# Editing a minibinder against a Nitrososphaerota histidine kinase

The surface our binder covered lay toward the C-terminal end of the target, a histidine kinase sequence from Nitrososphaerota. It comprised a short helix, the loops on either side, a strand and part of the last helix.

The target: MTTAIVIDDVDTVDVFCEYLDLKNIQVLGRGHNGKSAVELYEKYRPDVVFLDLMMPEYDGFYGLENIRKVNPDSKVVIITADLRDDTAKRLSDLKPNRVFIKPYDIDKITQLLEKI

The starting binder, 82 residues long: SRKEINREKAVKFLEEHIDEIAEIWNGGGGMEEFDPLYEVEDEEVYKILAQVLWKLFKQPREKKTKEEVLEDLIKFVDEVLN

Predicted complex (target, then binder):
Amino acid sequence: MTTAIVIDDVDTVDVFCEYLDLKNIQVLGRGHNGKSAVELYEKYRPDVVFLDLMMPEYDGFYGLENIRKVNPDSKVVIITADLRDDTAKRLSDLKPNRVFIKPYDIDKITQLLEKI
Amino acid sequence: SRKEINREKAVKFLEEHIDEIAEIWNGGGGMEEFDPLYEVEDEEVYKILAQVLWKLFKQPREKKTKEEVLEDLIKFVDEVLN
Repeated sequence: MTTAIVIDDVDTVDVFCEYLDLKNIQVLGRGHNGKSAVELYEKYRPDVVFLDLMMPEYDGFYGLENIRKVNPDSKVVIITADLRDDTAKRLSDLKPNRVFIKPYDIDKITQLLEKI
Repeated sequence: SRKEINREKAVKFLEEHIDEIAEIWNGGGGMEEFDPLYEVEDEEVYKILAQVLWKLFKQPREKKTKEEVLEDLIKFVDEVLN
């Protein structure tokens, strides 16, 4: 069974996590910023991290960068509504495993997990 | 120059995969579906391509020919390199 953590500070994350559960992906923890993302990663060592970028204080860049310091082989999927080209440039340096631009198709996300 | 070499590599890569990129675009998919990007080993070429595909896939969707998609991608390569 694939394990995950989900890091996003919006209410729609509940629906996302319910879909993951229906697809037999065990959500081990939910975080609300990049710092909690790192803490949950250290605790659970999930197979995949779903990580939003736009979060106050400790953003998704902080989360991605520090999770990769914990495990360079970590699997991190970015899900974001941020369309700025500067965001793309910063992400290109950090090399997330995949990037979904919101709005996303939940079925496509689960299909993606077979590839990474 | 190194910049010109990286441009040539990025453009060649896009030309080699244009059928798949255009299919994803016209099918309403996103850059996450284009597996060849995530297999690029040259870090500088990867950085160019990731930004270029971002610029494409963030646009509002409308049907495009593969020639129109490639034209956009080449324009974006030049934007990223400047």

Every structure and binding verdict here came from computation, not experiment.

The binder's third helix lay along target residues 82 to 101, while a loop and its second helix reached toward the target's R98, K108 and K115. Each mutant was made from, and compared with, the best design so far, which we'll call the template. Edits are always in the binder, and residues numbered 82 or higher are the target's.

## Q51R/W54F

The Q51R/W54F variant was predicted to be far less able to bind. On helix 3, Q51 had rested against A88 and K89, while W54 lay among hydrophobic side chains and hydrogen-bonded to the backbone of L83 and R84. The mutant could not be placed reliably, so we cannot apportion the blame.

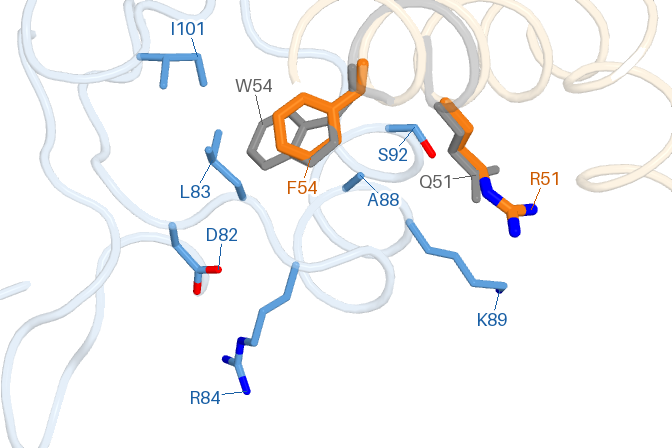
Q51R/W54F near target L83, A88 and K89, with old side chains gray, new ones orange and target residues blue. Here and below, any dashes link polar atoms that lie close in one sampled model; the text goes by what most predictions agree on, which may be fewer bonds.

## E33D/Y38W

Predicted affinity after E33D/Y38W stood above the template's, and both edits were kept. The shorter loop acid preserved the salt bridge to K108. On helix 2, tryptophan retained tyrosine's contacts with N97 and R98 and reached V99, which W54 relinquished. The broader ring may have helped, though it was not tested alone.

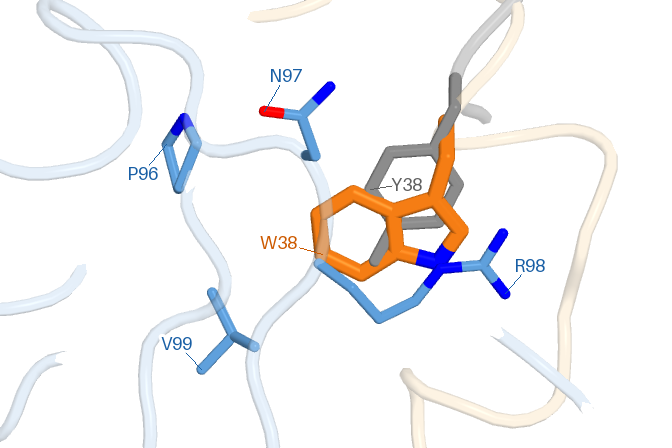
Y38W beside target N97, R98 and V99.

## W54F

Here's what W54F alone did: it sharply lowered predicted affinity. Again, no trustworthy pose emerged. Phenylalanine is smaller and lacks the indole NH, so it probably could not replace tryptophan's combination of bulk and hydrogen bonding.

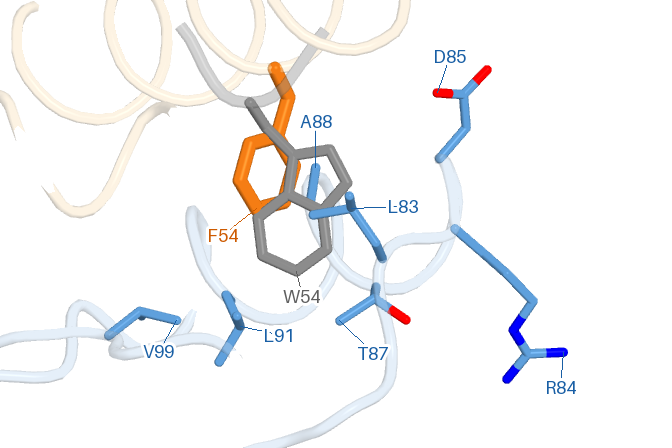
W54F near target L83, R84 and L91.

## A50V

A50V was expected to leave the binder better able to bind, and it joined the template. Alanine on helix 3 had only grazed S92. Valine sat against it, presumably filling empty space.

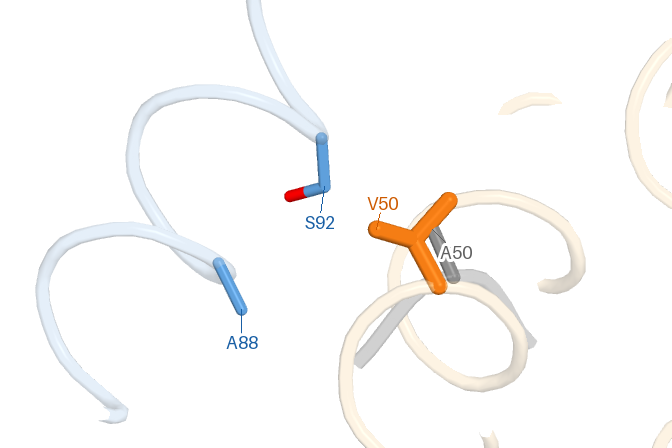
A50V beside target A88 and S92.

## E43D/W54F

Modelled affinity after E43D/W54F fell below the template's. Position 43 on helix 3, previously unengaged, gained a salt bridge to K95. F54 kept much of the hydrophobic contact, but tryptophan's backbone hydrogen bonds vanished, as did the one from binder K58 to L83. The new bridge apparently could not compensate.

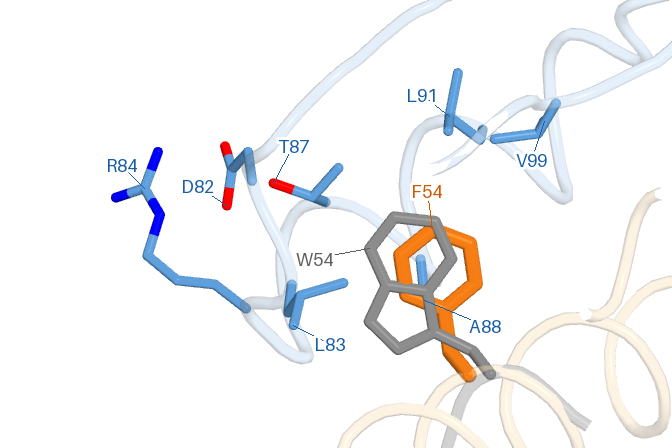
W54F among target L83, A88, L91 and V99.

## I24V/W54F

In the prediction, I24V/W54F lowered affinity greatly. Position 24 on helix 1 had no lasting target contact either way. F54 lost the hydrogen bonds along with T87 and L91, again implicating the missing tryptophan.

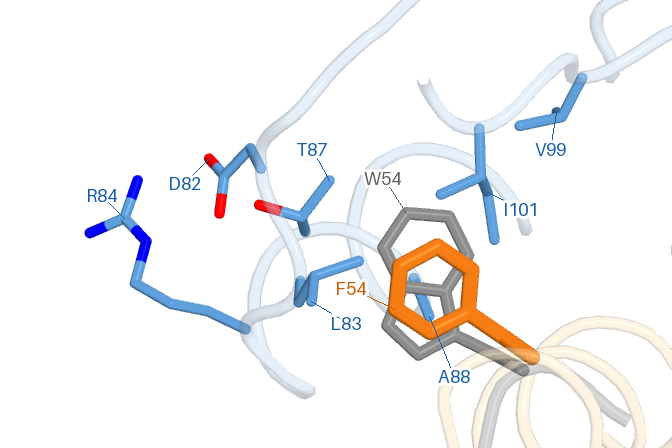
W54F near target L83, A88 and I101.

## E32D/W38F

The E32D/W38F variant was computed to bind far less well. In the loop, D32 preserved its backbone hydrogen bond to R98 and its contact with F100. The smaller F38 touched N97 and R98 but lost V99, and binder K58 let go of L83. These modest shifts hardly explain so large a drop.

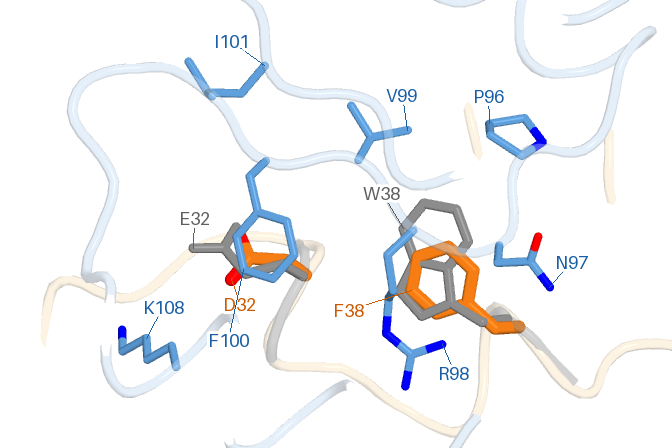
E32D/W38F along target N97 to I101.

## V50F/F76K

Predicted affinity after V50F/F76K exceeded the template's, so both edits went forward. Valine had reached only S92, whereas phenylalanine also met A88, L91 and V99, and binder W38 regained N97. Position 76 on helix 4 stayed out of the interface. Covering that hydrophobic patch is the likelier explanation, although the edits came together.

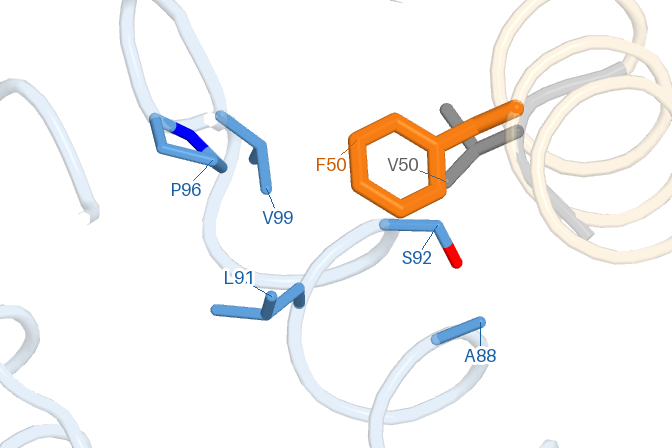
V50F among target A88, L91, S92 and V99.

## D35E

D35E left modelled affinity essentially unchanged, and the template stayed. The longer acid on helix 2 still formed salt bridges with R98 and K115, though it no longer nestled against K115. Charge seemed to matter more than length here.

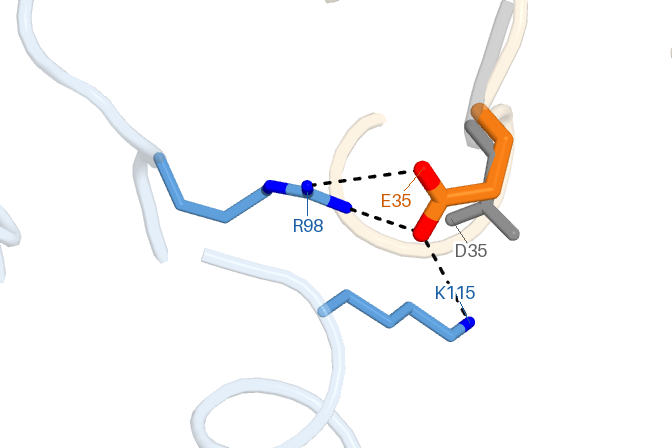
D35E with target R98 and K115.

## E32D/D33R

E32D/D33R was predicted to leave the binder less able to bind. In this template both loop acids paired with K108, and the mutant lost both bridges. Plausibly D32 was too short, while R33 set a positive charge against a lysine.

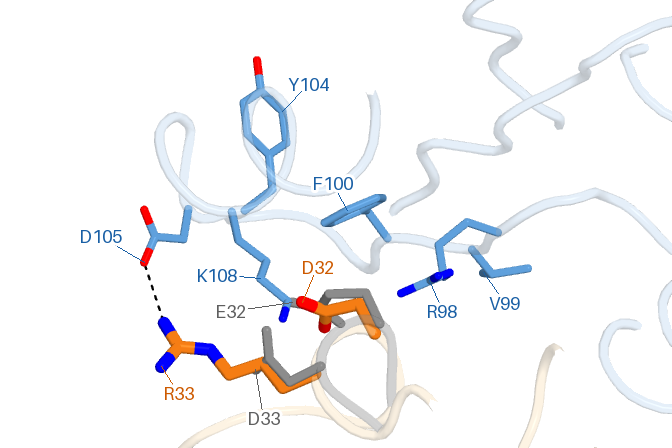
E32D/D33R near target F100 and K108.

## K55V/K58R

Computed affinity after K55V/K58R stood below the template's. Both helix 3 lysines had formed salt bridges with D85. Uncharged V55 scarcely reached it, and R58 kept its bridge but lost the hydrogen bond to the L83 backbone. Either loss could have mattered.

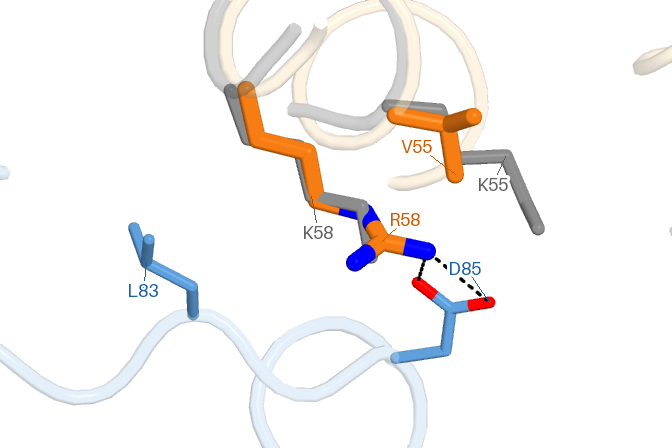
K55V/K58R beside target L83 and D85.

## F50S

Here's what F50S did: it lowered predicted affinity. Serine gave up A88, L91 and V99 and merely brushed S92. Binder W54 picked up D82 and R84, but this single edit supported the value of hydrophobic bulk at 50.

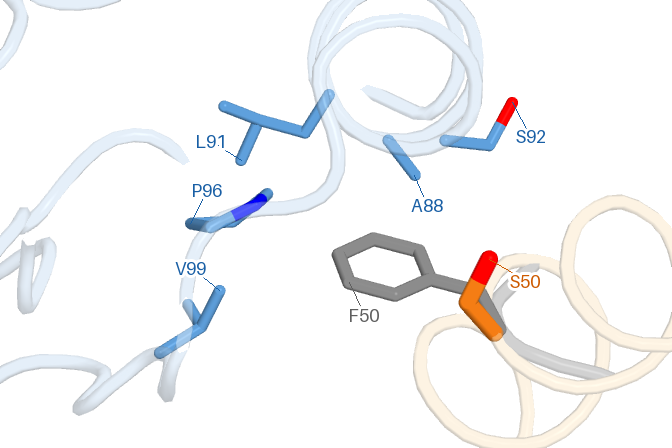
F50S facing target A88, L91, S92 and V99.

## G29Q/E32D

The G29Q/E32D variant was expected to bind less well. Glutamine in the loop, like glycine, only skimmed K108. D32 still touched F100 but lost the K108 bridge and the backbone hydrogen bond to R98, which probably loosened the loop's hold.

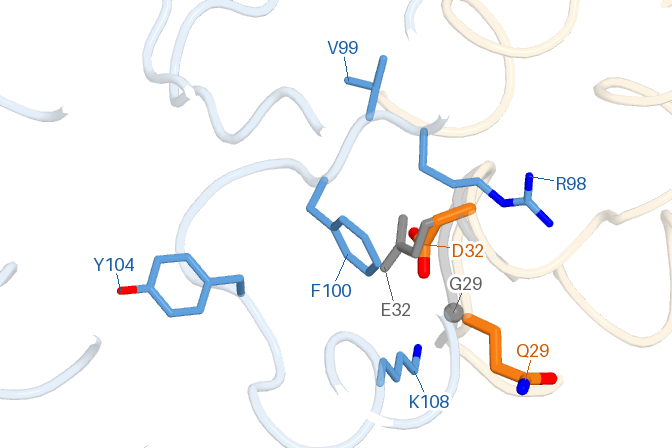
G29Q/E32D near target R98, F100 and K108.

## E32M/W38T

Predicted affinity after E32M/W38T lay far below the template's. Methionine preserved the R98 hydrogen bond and F100 contact but had no charge for K108. Little threonine left N97 and V99 and hardly met R98. Both losses may have contributed.

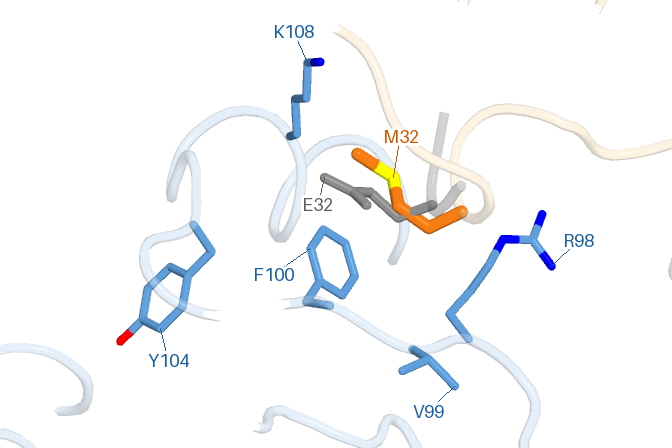
E32M near target R98, F100 and K108.

## E32V/Y46M

E32V/Y46M cut modelled affinity sharply. V32 retained only F100. On helix 3, tyrosine had leaned against S92 and K95, whereas methionine found no stable partner. Binder E43 gained a bridge to K95, seemingly too little to offset these losses.

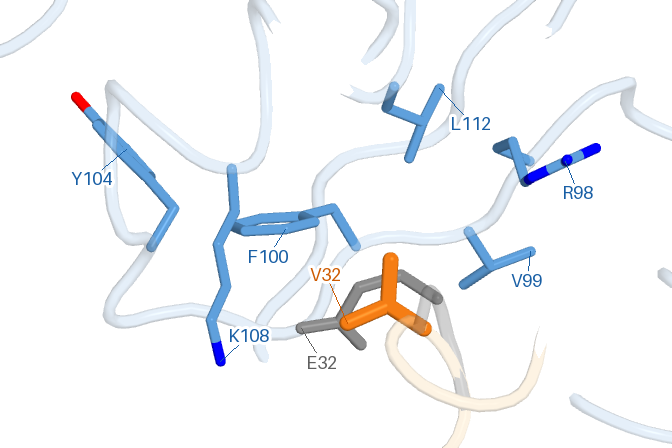
E32V near target R98, F100 and K108.

## D35E/Q51F

The D35E/Q51F variant was predicted to be less able to bind. E35 kept its bridges and had been neutral alone, so suspicion fell on F51. The ring added D85 to glutamine's A88 and K89, but may have crowded its neighbours: W54 lost its bond to R84, and K55 its close fit against D85.

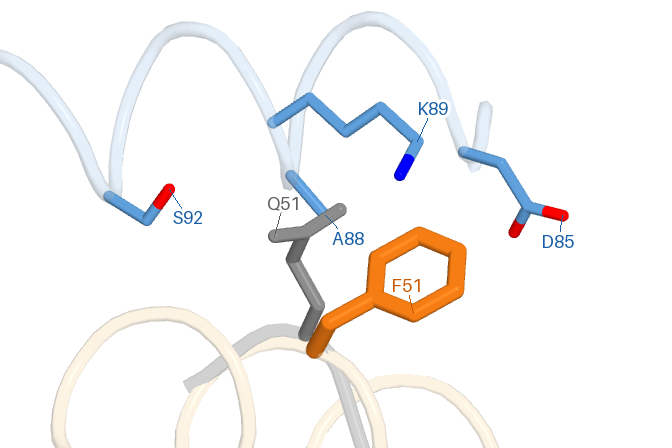
Q51F beside target D85, A88 and K89.

## W54D/K55Y

Computed affinity after W54D/K55Y stood far below the template's. Aspartate surrendered all of tryptophan's contacts and put a negative charge near D85, while tyrosine lost lysine's bridge to that same residue. Attraction had probably given way to repulsion.

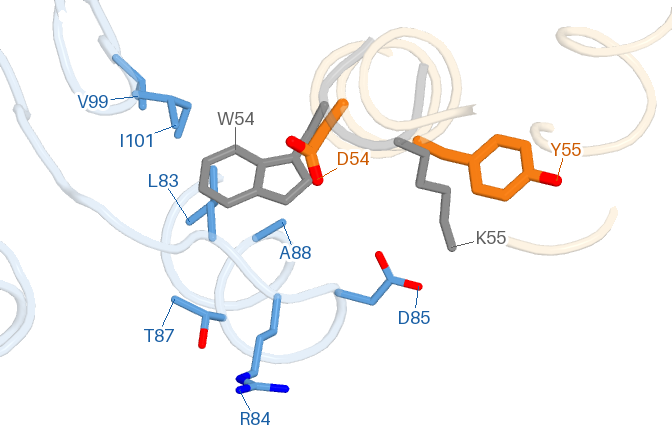
W54D/K55Y near target L83, R84 and D85.

## K47N/F50Y

Here's what K47N/F50Y did: it greatly lowered predicted affinity. The binder also shifted to a different pose. On helix 3, K47 had touched S92 and paired with D93, whereas N47 hydrogen-bonded to the backbone of P96 and V99. Y50 moved along the strand and bonded to the I101 backbone. The new polar contacts apparently did not replace the lost salt bridge and hydrophobic fit.

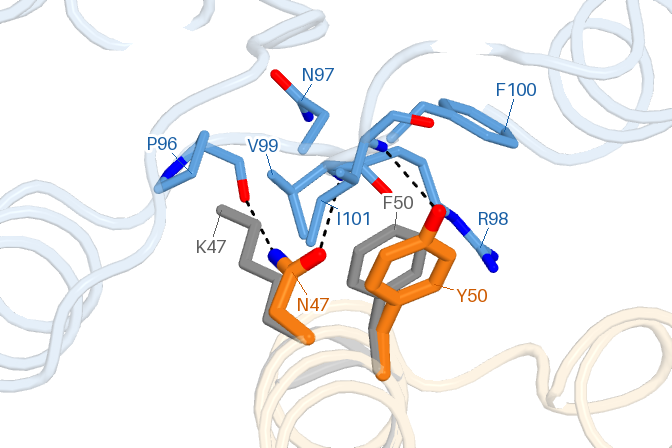
K47N/F50Y near target P96 to I101, with the old binder laid onto the new pose.

## The final design

The best design was the template reached with V50F/F76K: SRKEINREKAVKFLEEHIDEIAEIWNGGGGMEDFDPLWEVEDEEVYKILFQVLWKLFKQPREKKTKEEVLEDLIKKVDEVLN

Relative to the start it carried E33D/Y38W/A50F/F76K. It was predicted to bind far better, with a confidently modelled interface.

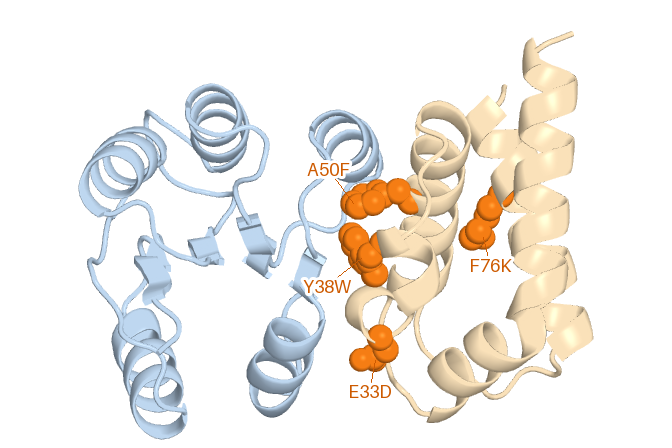
The final complex, with the target pale blue, the binder pale orange and side chains that differ from the start as orange spheres.

## What this target wants

The predictions favored an aromatic centre on the binder. W54 covered L83, A88, L91 and I101 while hydrogen-bonding to the target's loop backbone, and every mutant that replaced it fared worse. F50 covered the adjoining patch, where serine did worse. W38 against N97 to V99 and Y46 against S92 and K95 extended that surface, though their support came from paired edits.

Around the centre, the predictions favored complementary charge, again mostly on paired evidence: E32 and an acid at 33 for K108, either acid at 35 for R98 and K115, K47 for D93, and K55 and K58 for D85. Glutamine at 51 fared better than the mutants carrying arginine or phenylalanine there.

They argued against shrinking the aromatics, shortening or neutralizing E32, and placing like charges beside D85 or K108. A new contact was no guarantee of better predicted binding when an established one was lost.